# Nanobody design against a bacterial acyl-CoA thioesterase

The target was a bacterial acyl-CoA thioesterase, possibly a single domain of it: MKFYIQKRVYYHDTDCGGVVYYASYLKHLEEARSEYCVHKGIDLKQLSEKGIYFVVARIEVDYKSAANYWDILKITAEVKEVRRSSLIFEQQIYKEDKLLVSAKTYWVCVNKKFKPVSIPQEIRKKLQ

The starting nanobody, numbered sequentially rather than by an antibody scheme: EVQLVESGGGLVQAGGSLRLSCVASGINVELEALAWYRQPPGNERDWVATIIPDRTAYADSVKGRFTVSRDNAKNTLYLQMNSLEPEDTATYYCWDILRDIWGQGTLVTVSS

Folding the sequences together gives this model.
């Protein structure tokens, strides 16, 4: 069973017709990745204090159906693959049982200067 | 299959310029997270530059002298190197960050 968060759609997520903006889905996907890290015991704030960051290098999004004002969305997150300096999230957004959005999000581990660095071993273990 | 092939290396005098090419196949250079690294003789690989869509960063030692660019029509990543110094002597590699794939490298020699 995939980890997920739930979010209610508010007007600030939508156009004037109550339909969710494409960009609002990206924010929900990001929140789900952050909460996934919390769930796995990965402290992103502590990593940033050590000068280690994960940045989005690529996101592939397939928008299948729209969400509307007041809908409750399930936003999933699962790490599909971990490489030396990168990892891939696989993510979906559902309204009830209906798939609305499918995404793959590629993270690169970098330092403060945006130099790629290896993902720390303690983090790799937590992603297993 | 993803392949990266560097070219454009050679001998150049200090103060000179050189443009390196990294021709990609199996990926779209415009959309990828790529980097330039260099390996001075007898030393480890040093980071030169990172390029991700809409974002580029450089090592302090090359900032202001080196510029990364993409030619999407030729599926090629470039490294323009100006004001070259003997310390820039190295084999230069391009790297597909997400796939952890390296090119074979191109040698740059900067003479005094």
């Amino acid at each position: 069973m995939k980890f997920y968060i739930q979010k209610r759609v508010y007007y600030h997520d939508t156009d004037c017709g109550g339909v969710v903006y494409y960009a609002s889905y990206l924010k929900h996907l990001e929140e789900a990745r952050s909460e996934y890290c919390v769930h796995k015991g990965i402290d992103l704030k502590q990593l940033s204090e050590k000068g280690i960051y994960f940045v989005v290098a690529r996101i592939e999004v397939d928008y299948k159906s729209a969400a509307n004002y007041w809908d409750i969305l399930k936003i999933t997150a699962e790490v599909k693959e971990v490489r030396r300096s990168s990892l891939i999230f696989e993510q979906q957004i559902y309204k009830e049982d209906k798939l609305l959005v499918s995404a793959k999000t590629y993270w690169v581990c970098v330092n403060k200067k945006f130099k790629p660095v290896s993902i720390p071993q303690e983090i790799r273990k937590k992603l297993q | 299959e993803v392949q990266l092939v560097e070219s454009g290396g050679g001998l150049v005098q200090a103060g000179g310029s050189l443009r390196l090419s990294c021709v990609a196949s199996g990926i779209n250079v415009e959309l990828e997270a790529l980097a330039w690294y260099r390996q001075p003789p007898g030393n480890e690989r040093d980071w030169v530059a990172t390029i991700i869509p809409d974002r580029t960063a450089y090592a302090d030692s090359v900032k202001g002298r080196f510029t990364v660019s993409r030619d999407n029509a030729k599926n090629t990543l470039y490294l323009q190197m100006n004001s070259l110094e003997p310390e820039d002597t190295a084999t230069y590699y391009c790297w597909d960050i997400l796939r952890d794939i390296w090119g074979q490298g191109t040698l740059v020699t900067v003479s005094s």

All structures and binding outcomes here are computed predictions, with no affinity measurements behind them.

## CDR2 and CDR3 at the target's strands

The first variant carried P53N in CDR2, where Pro53 only grazed the target's Ala57. Predicted affinity rose sharply, and this became the parent sequence, the basis for further substitutions and comparisons. Asn53 lay lightly against target Val56 and Ala57, while binder Leu31 gained contact with target Arg58, and binder Ile52 with target Val108. Removing proline's backbone constraint may have let the loop settle better.

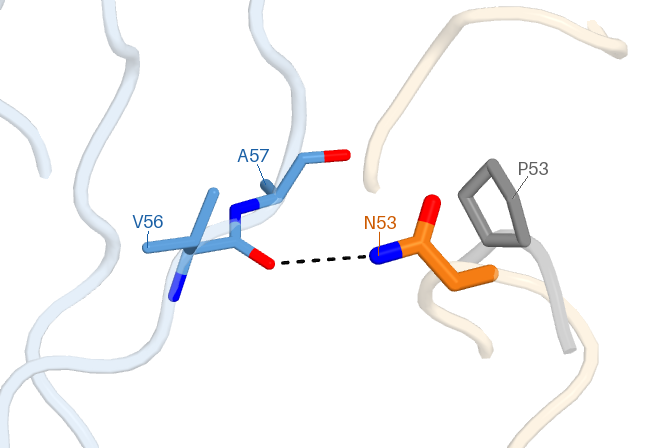
P53N beside target Val56 and Ala57, with the old side chain gray, the new one orange and target residues blue. These views use one predicted model apiece and draw its polar contacts as dashes; the discussion ignores those that don't recur across predictions.

L98Y altered a CDR3 leucine that rested against target Tyr106 and made backbone hydrogen bonds to target Arg83 and Ser86. It was predicted to weaken binding and was dropped. Tyr98 touched target Ala57, Arg58, Tyr106 and Val108 but lost the Arg83 bond, suggesting that the ring displaced the loop.

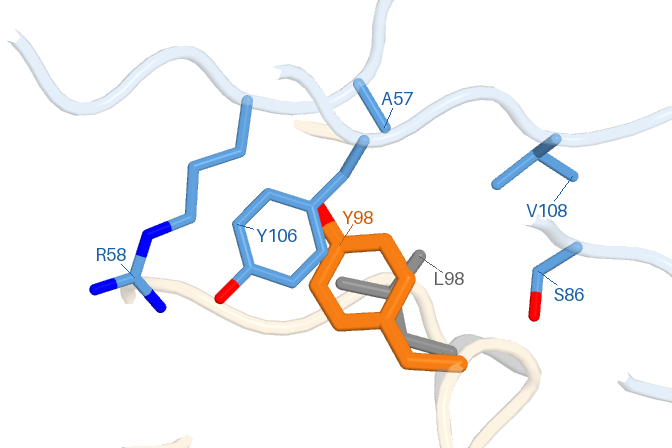
L98Y with target Ala57, Arg58, Ser86, Tyr106 and Val108.

I97K+R99Q changed the flanking positions. Ile97 lay against target Val108 and Pro116 and bonded through its backbone to target Ser86; Arg99 sat near the like-charged target Arg58. The pair was predicted to be severely damaging and was discarded. No reliable binding arrangement emerged. Burying lysine's charge against nonpolar residues is a plausible cause, though neither substitution was tested alone.

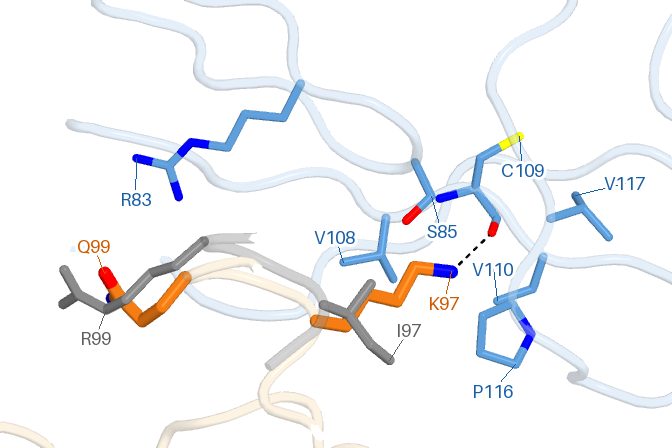
I97K+R99Q with target residues including Arg83, Val108 and Pro116.

I97W+R99T replaced the same nonpolar contact and the same arginine. Predicted affinity fell, so the parent stayed. Trp97 hydrogen-bonded to target Ser85 and touched Val108, Val110 and Pro116, while the Thr99 backbone bonded to target Arg83. However, binder Leu31, Trp47 and Thr50 each lost contact, perhaps because the bulky indole shifted the nanobody.

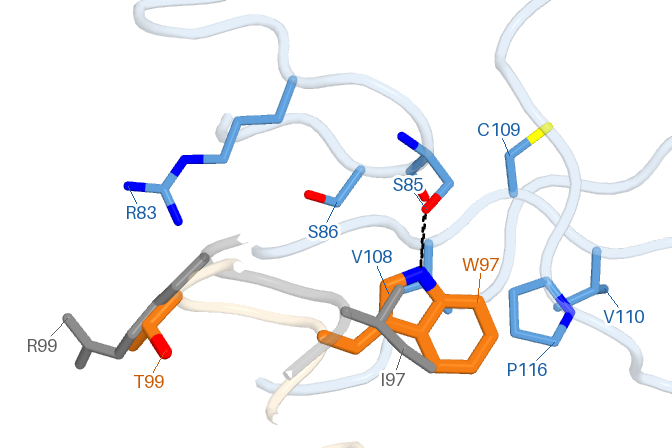
I97W+R99T with target residues including Arg83, Ser85, Val108, Val110 and Pro116.

## Around target Phe114 and Pro116

I52V shortened a CDR2 side chain nestled among target Ala57, Val108 and Phe114. It was predicted to be tolerated, without a gain that would displace the parent. Val52 no longer reached Val108 but kept the other contacts, so a smaller branched hydrocarbon apparently sufficed.

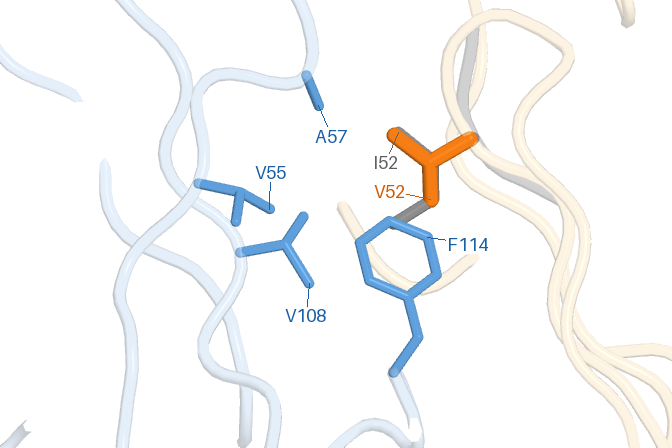
I52V with target Val55, Ala57, Val108 and Phe114.

I52R put a long, charged side chain into that same nonpolar cluster. Predicted affinity dropped steeply, and the variant was rejected. It could not be placed convincingly on the target, probably because the site offered arginine neither room nor a compensating charge.

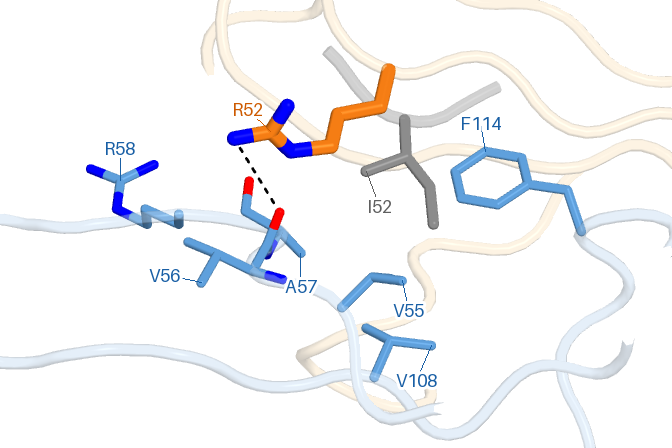
I52R with target residues including Ala57, Arg58, Val108 and Phe114.

In R55M+W95N, the original Arg55 leaned on target Phe114, and Trp95 on target Arg84 and Pro116. The combination was predicted to be damaging and was not kept. Met55 still met Phe114, but Asn95 made no lasting contact, and binder Thr50 lost target Pro116. Removing the broad indole surface is the likelier explanation, although it was not isolated.

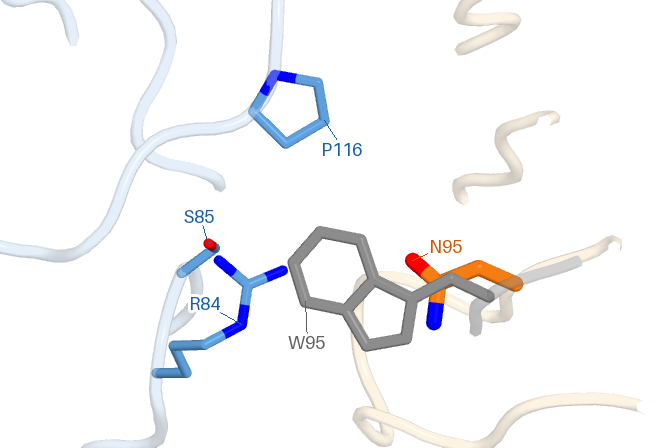
W95N with target Arg84, Ser85 and Pro116.

## CDR1 at target Arg58

L31F enlarged a leucine that touched target Arg58. Predicted affinity was essentially unchanged, and the parent was retained. Phe31 made the same contact, suggesting that there was room for a ring but little benefit from one.

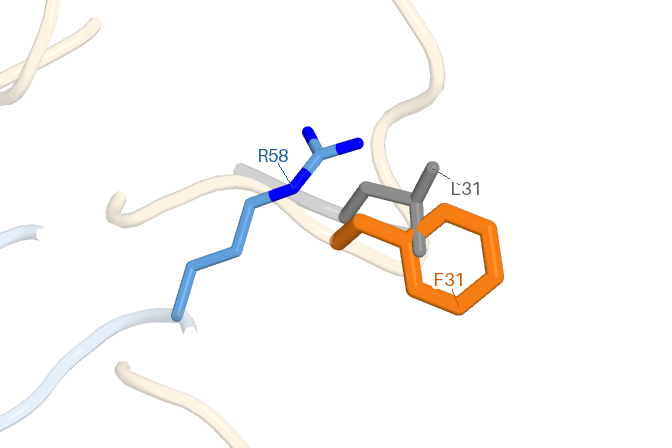
L31F beside target Arg58.

## The CDR2 strand and the CDR3 tip

T50K+I52V combined the shortening of Ile52, next to target Ala57, Val108 and Phe114, with a change at Thr50. This threonine hydrogen-bonded to the backbone of target Phe114 and touched both that residue and Pro116. The variant was predicted to weaken binding greatly and was abandoned. No dependable complex was modelled. Since I52V alone was tolerated, lysine was the probable culprit: it is too long to mimic threonine and would bring positive charge near target Lys113 and Lys115.

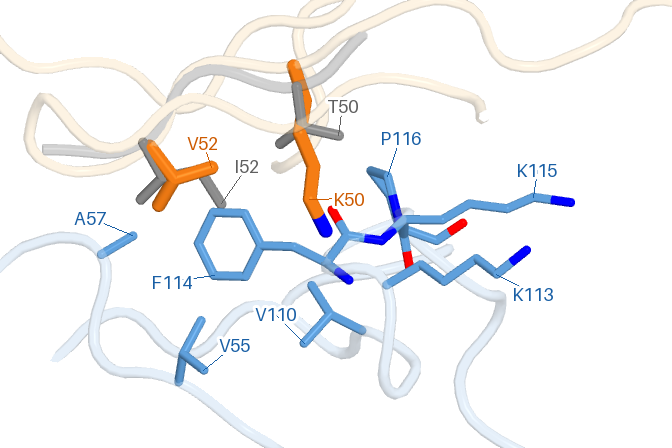
T50K+I52V laid onto the parent's pose, with target residues including Lys113, Phe114, Lys115 and Pro116.

L98S trimmed the leucine that met target Tyr106 and bonded through its backbone to target Arg83 and Ser86. Predicted affinity declined, leaving the parent in place. Ser98 kept only the Ser86 bond, although the backbone of binder Arg99 picked up Arg83. Together with L98Y, this suggests that a medium-sized nonpolar side chain fitted best.

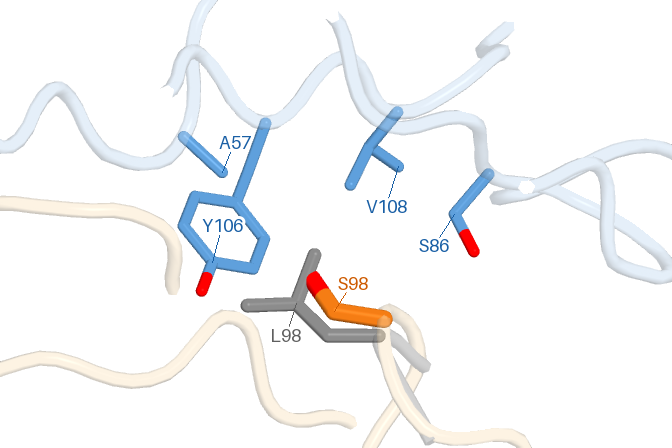
L98S with target Ala57, Ser86, Tyr106 and Val108.

T50Y+I52Y introduced aromatic rings at Thr50 and Ile52, both of which adjoined target Phe114. The pair was predicted to be highly damaging and went no further. The variant found no credible position on the target, possibly because the rings crowded a surface suited to compact side chains.

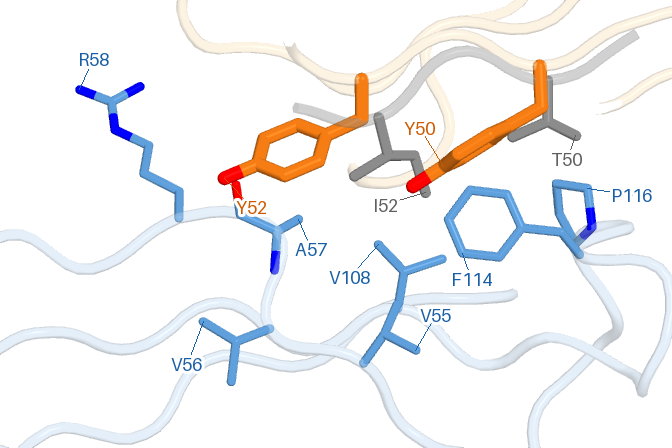
T50Y+I52Y laid onto the parent's pose, with target residues including Ala57, Val108, Phe114 and Pro116.

## CDR1 and CDR3 near the target's arginines

N28I+R99P replaced Asn28, which had no persistent target contact, and Arg99, which lay near target Arg58. The pair was predicted to be advantageous and became the new parent sequence. Ile28 stayed clear of the target, and Pro99 just brushed target Arg83. Binder Glu30 gained a salt bridge to Arg83, and binder Glu32 settled against target Ala57 and Arg58, while binder Leu31, Trp47 and Trp95 gave up some contact. Relief of charge repulsion or a stiffer CDR3 may have helped, but neither substitution can be credited alone.

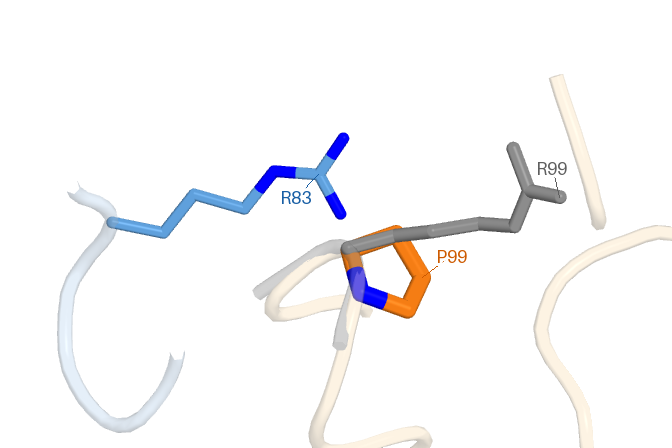
R99P beside target Arg83.

In this parent, Asn53 hydrogen-bonded to the backbone of target Ala57, and Ile97 touched target Val108 and Pro116. N53I+I97H changed both. Predicted affinity fell sharply, and the pair was set aside. Ile53 lacked the hydrogen bond, and His97 left Pro116 for target Ser86 and Tyr106 while still touching Val108. The new contacts of binder Glu30 and Glu32 also vanished, so the damage seemed to spread beyond the substituted sites.

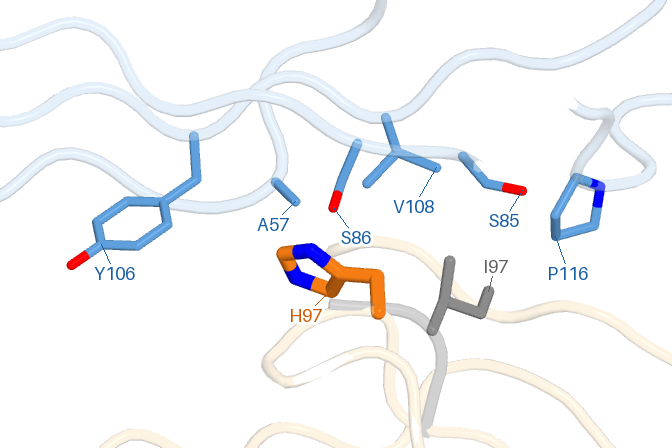
I97H with target residues including Ser86, Tyr106, Val108 and Pro116.

I97L exchanged the isoleucine between target Val108 and Pro116 for its isomer. This was predicted to weaken binding, so Ile97 remained. Leu97 kept Pro116 but lost Val108, although binder Trp95 regained target Arg84. Side-chain shape apparently mattered here as well as hydrophobicity.

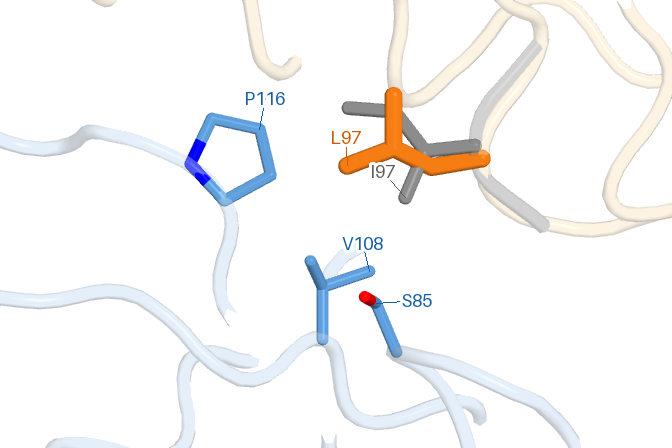
I97L with target Ser85, Val108 and Pro116.

## The face against target Phe114

T50N replaced the threonine that touched target Phe114 and Pro116 and bonded to the Phe114 backbone. It was predicted to be tolerated, and the parent stood. Asn50 preserved the hydrogen bond and the Pro116 contact, though binder Trp47 lost target Lys113 and binder Ile52 lost target Val108. A small, neutral hydrogen-bonding residue appeared sufficient.

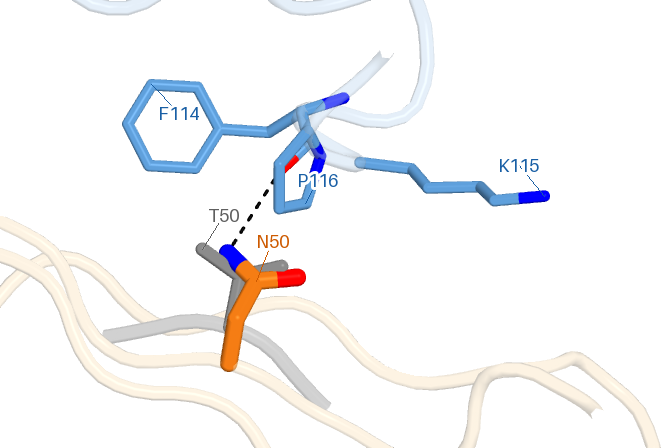
T50N with target Phe114, Lys115 and Pro116.

R55S removed most of the arginine lying against target Phe114. Predicted affinity held level, and the substitution was not adopted. Ser55 still touched Phe114, implying that arginine's length and charge contributed little.

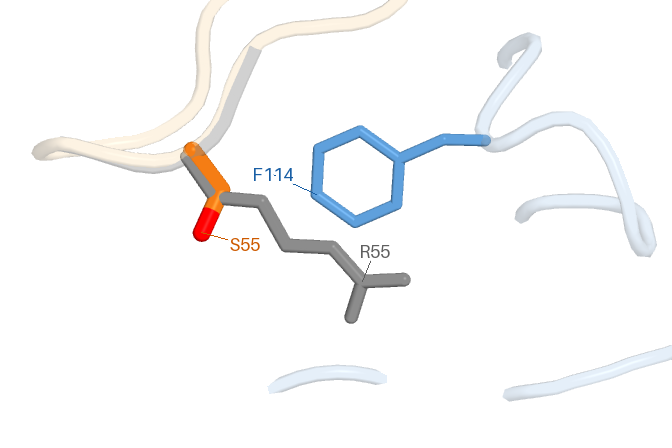
R55S beside target Phe114.

I52F+W95F altered Ile52, among target Ala57, Val108 and Phe114, and Trp95, against target Pro116. The combination was predicted to be damaging and was not carried forward. Phe52 touched target Val55 and Phe114 but lost Ala57 and Val108, while Phe95 had no stable partner. Binder Asn53 also lost its hydrogen bond, and binder Thr50 its Pro116 contact. Excess bulk at position 52, insufficient reach at 95, or both could account for this.

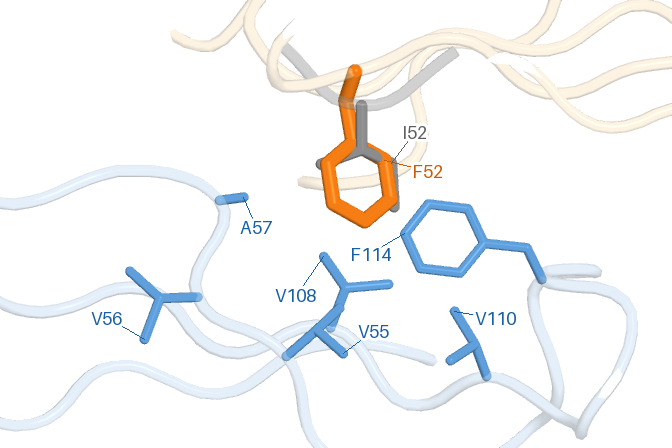
I52F with target residues including Val55, Ala57, Val108 and Phe114.

## What the target asks of a binder

The best design carried N28I+P53N+R99P and was predicted to bind far more strongly than the start, with a confidently modelled interface: EVQLVESGGGLVQAGGSLRLSCVASGIIVELEALAWYRQPPGNERDWVATIINDRTAYADSVKGRFTVSRDNAKNTLYLQMNSLEPEDTATYYCWDILPDIWGQGTLVTVSS

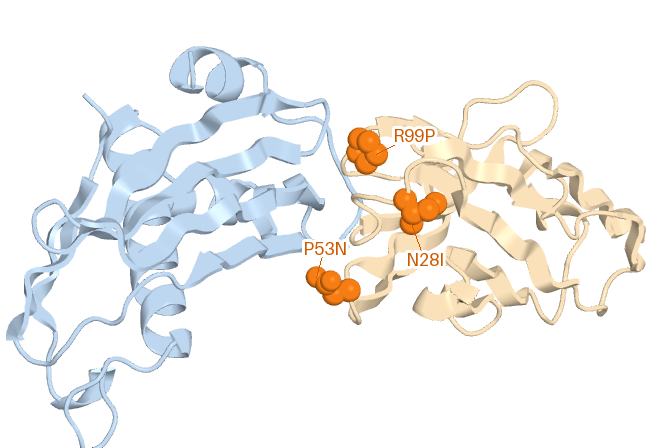
The final complex, with the target pale blue, the binder pale orange and side chains differing from the start as orange spheres.

The predictions favor closely fitted nonpolar side chains against the target's Ala57, Tyr106, Val108, Phe114 and Pro116. On the binder, that meant isoleucine or valine at 52, isoleucine at 97, leucine at 98 and probably tryptophan at 95. They also favor neutral polar residues that reach the target's backbone: threonine or asparagine at 50 for Phe114, and asparagine at 53 for Ala57.

Around this core, binder Glu30, Glu32 and Asp60 formed modelled salt bridges with target Arg83, Arg58 and Lys113, respectively, although these acidic positions were never varied. Binder positions 31 and 55 appeared permissive, and proline at 99 was favored in combination with Ile28. The predictions argue against positive charge or aromatic bulk at binder positions 50, 52 and 97, and against either enlarging or shrinking Leu98.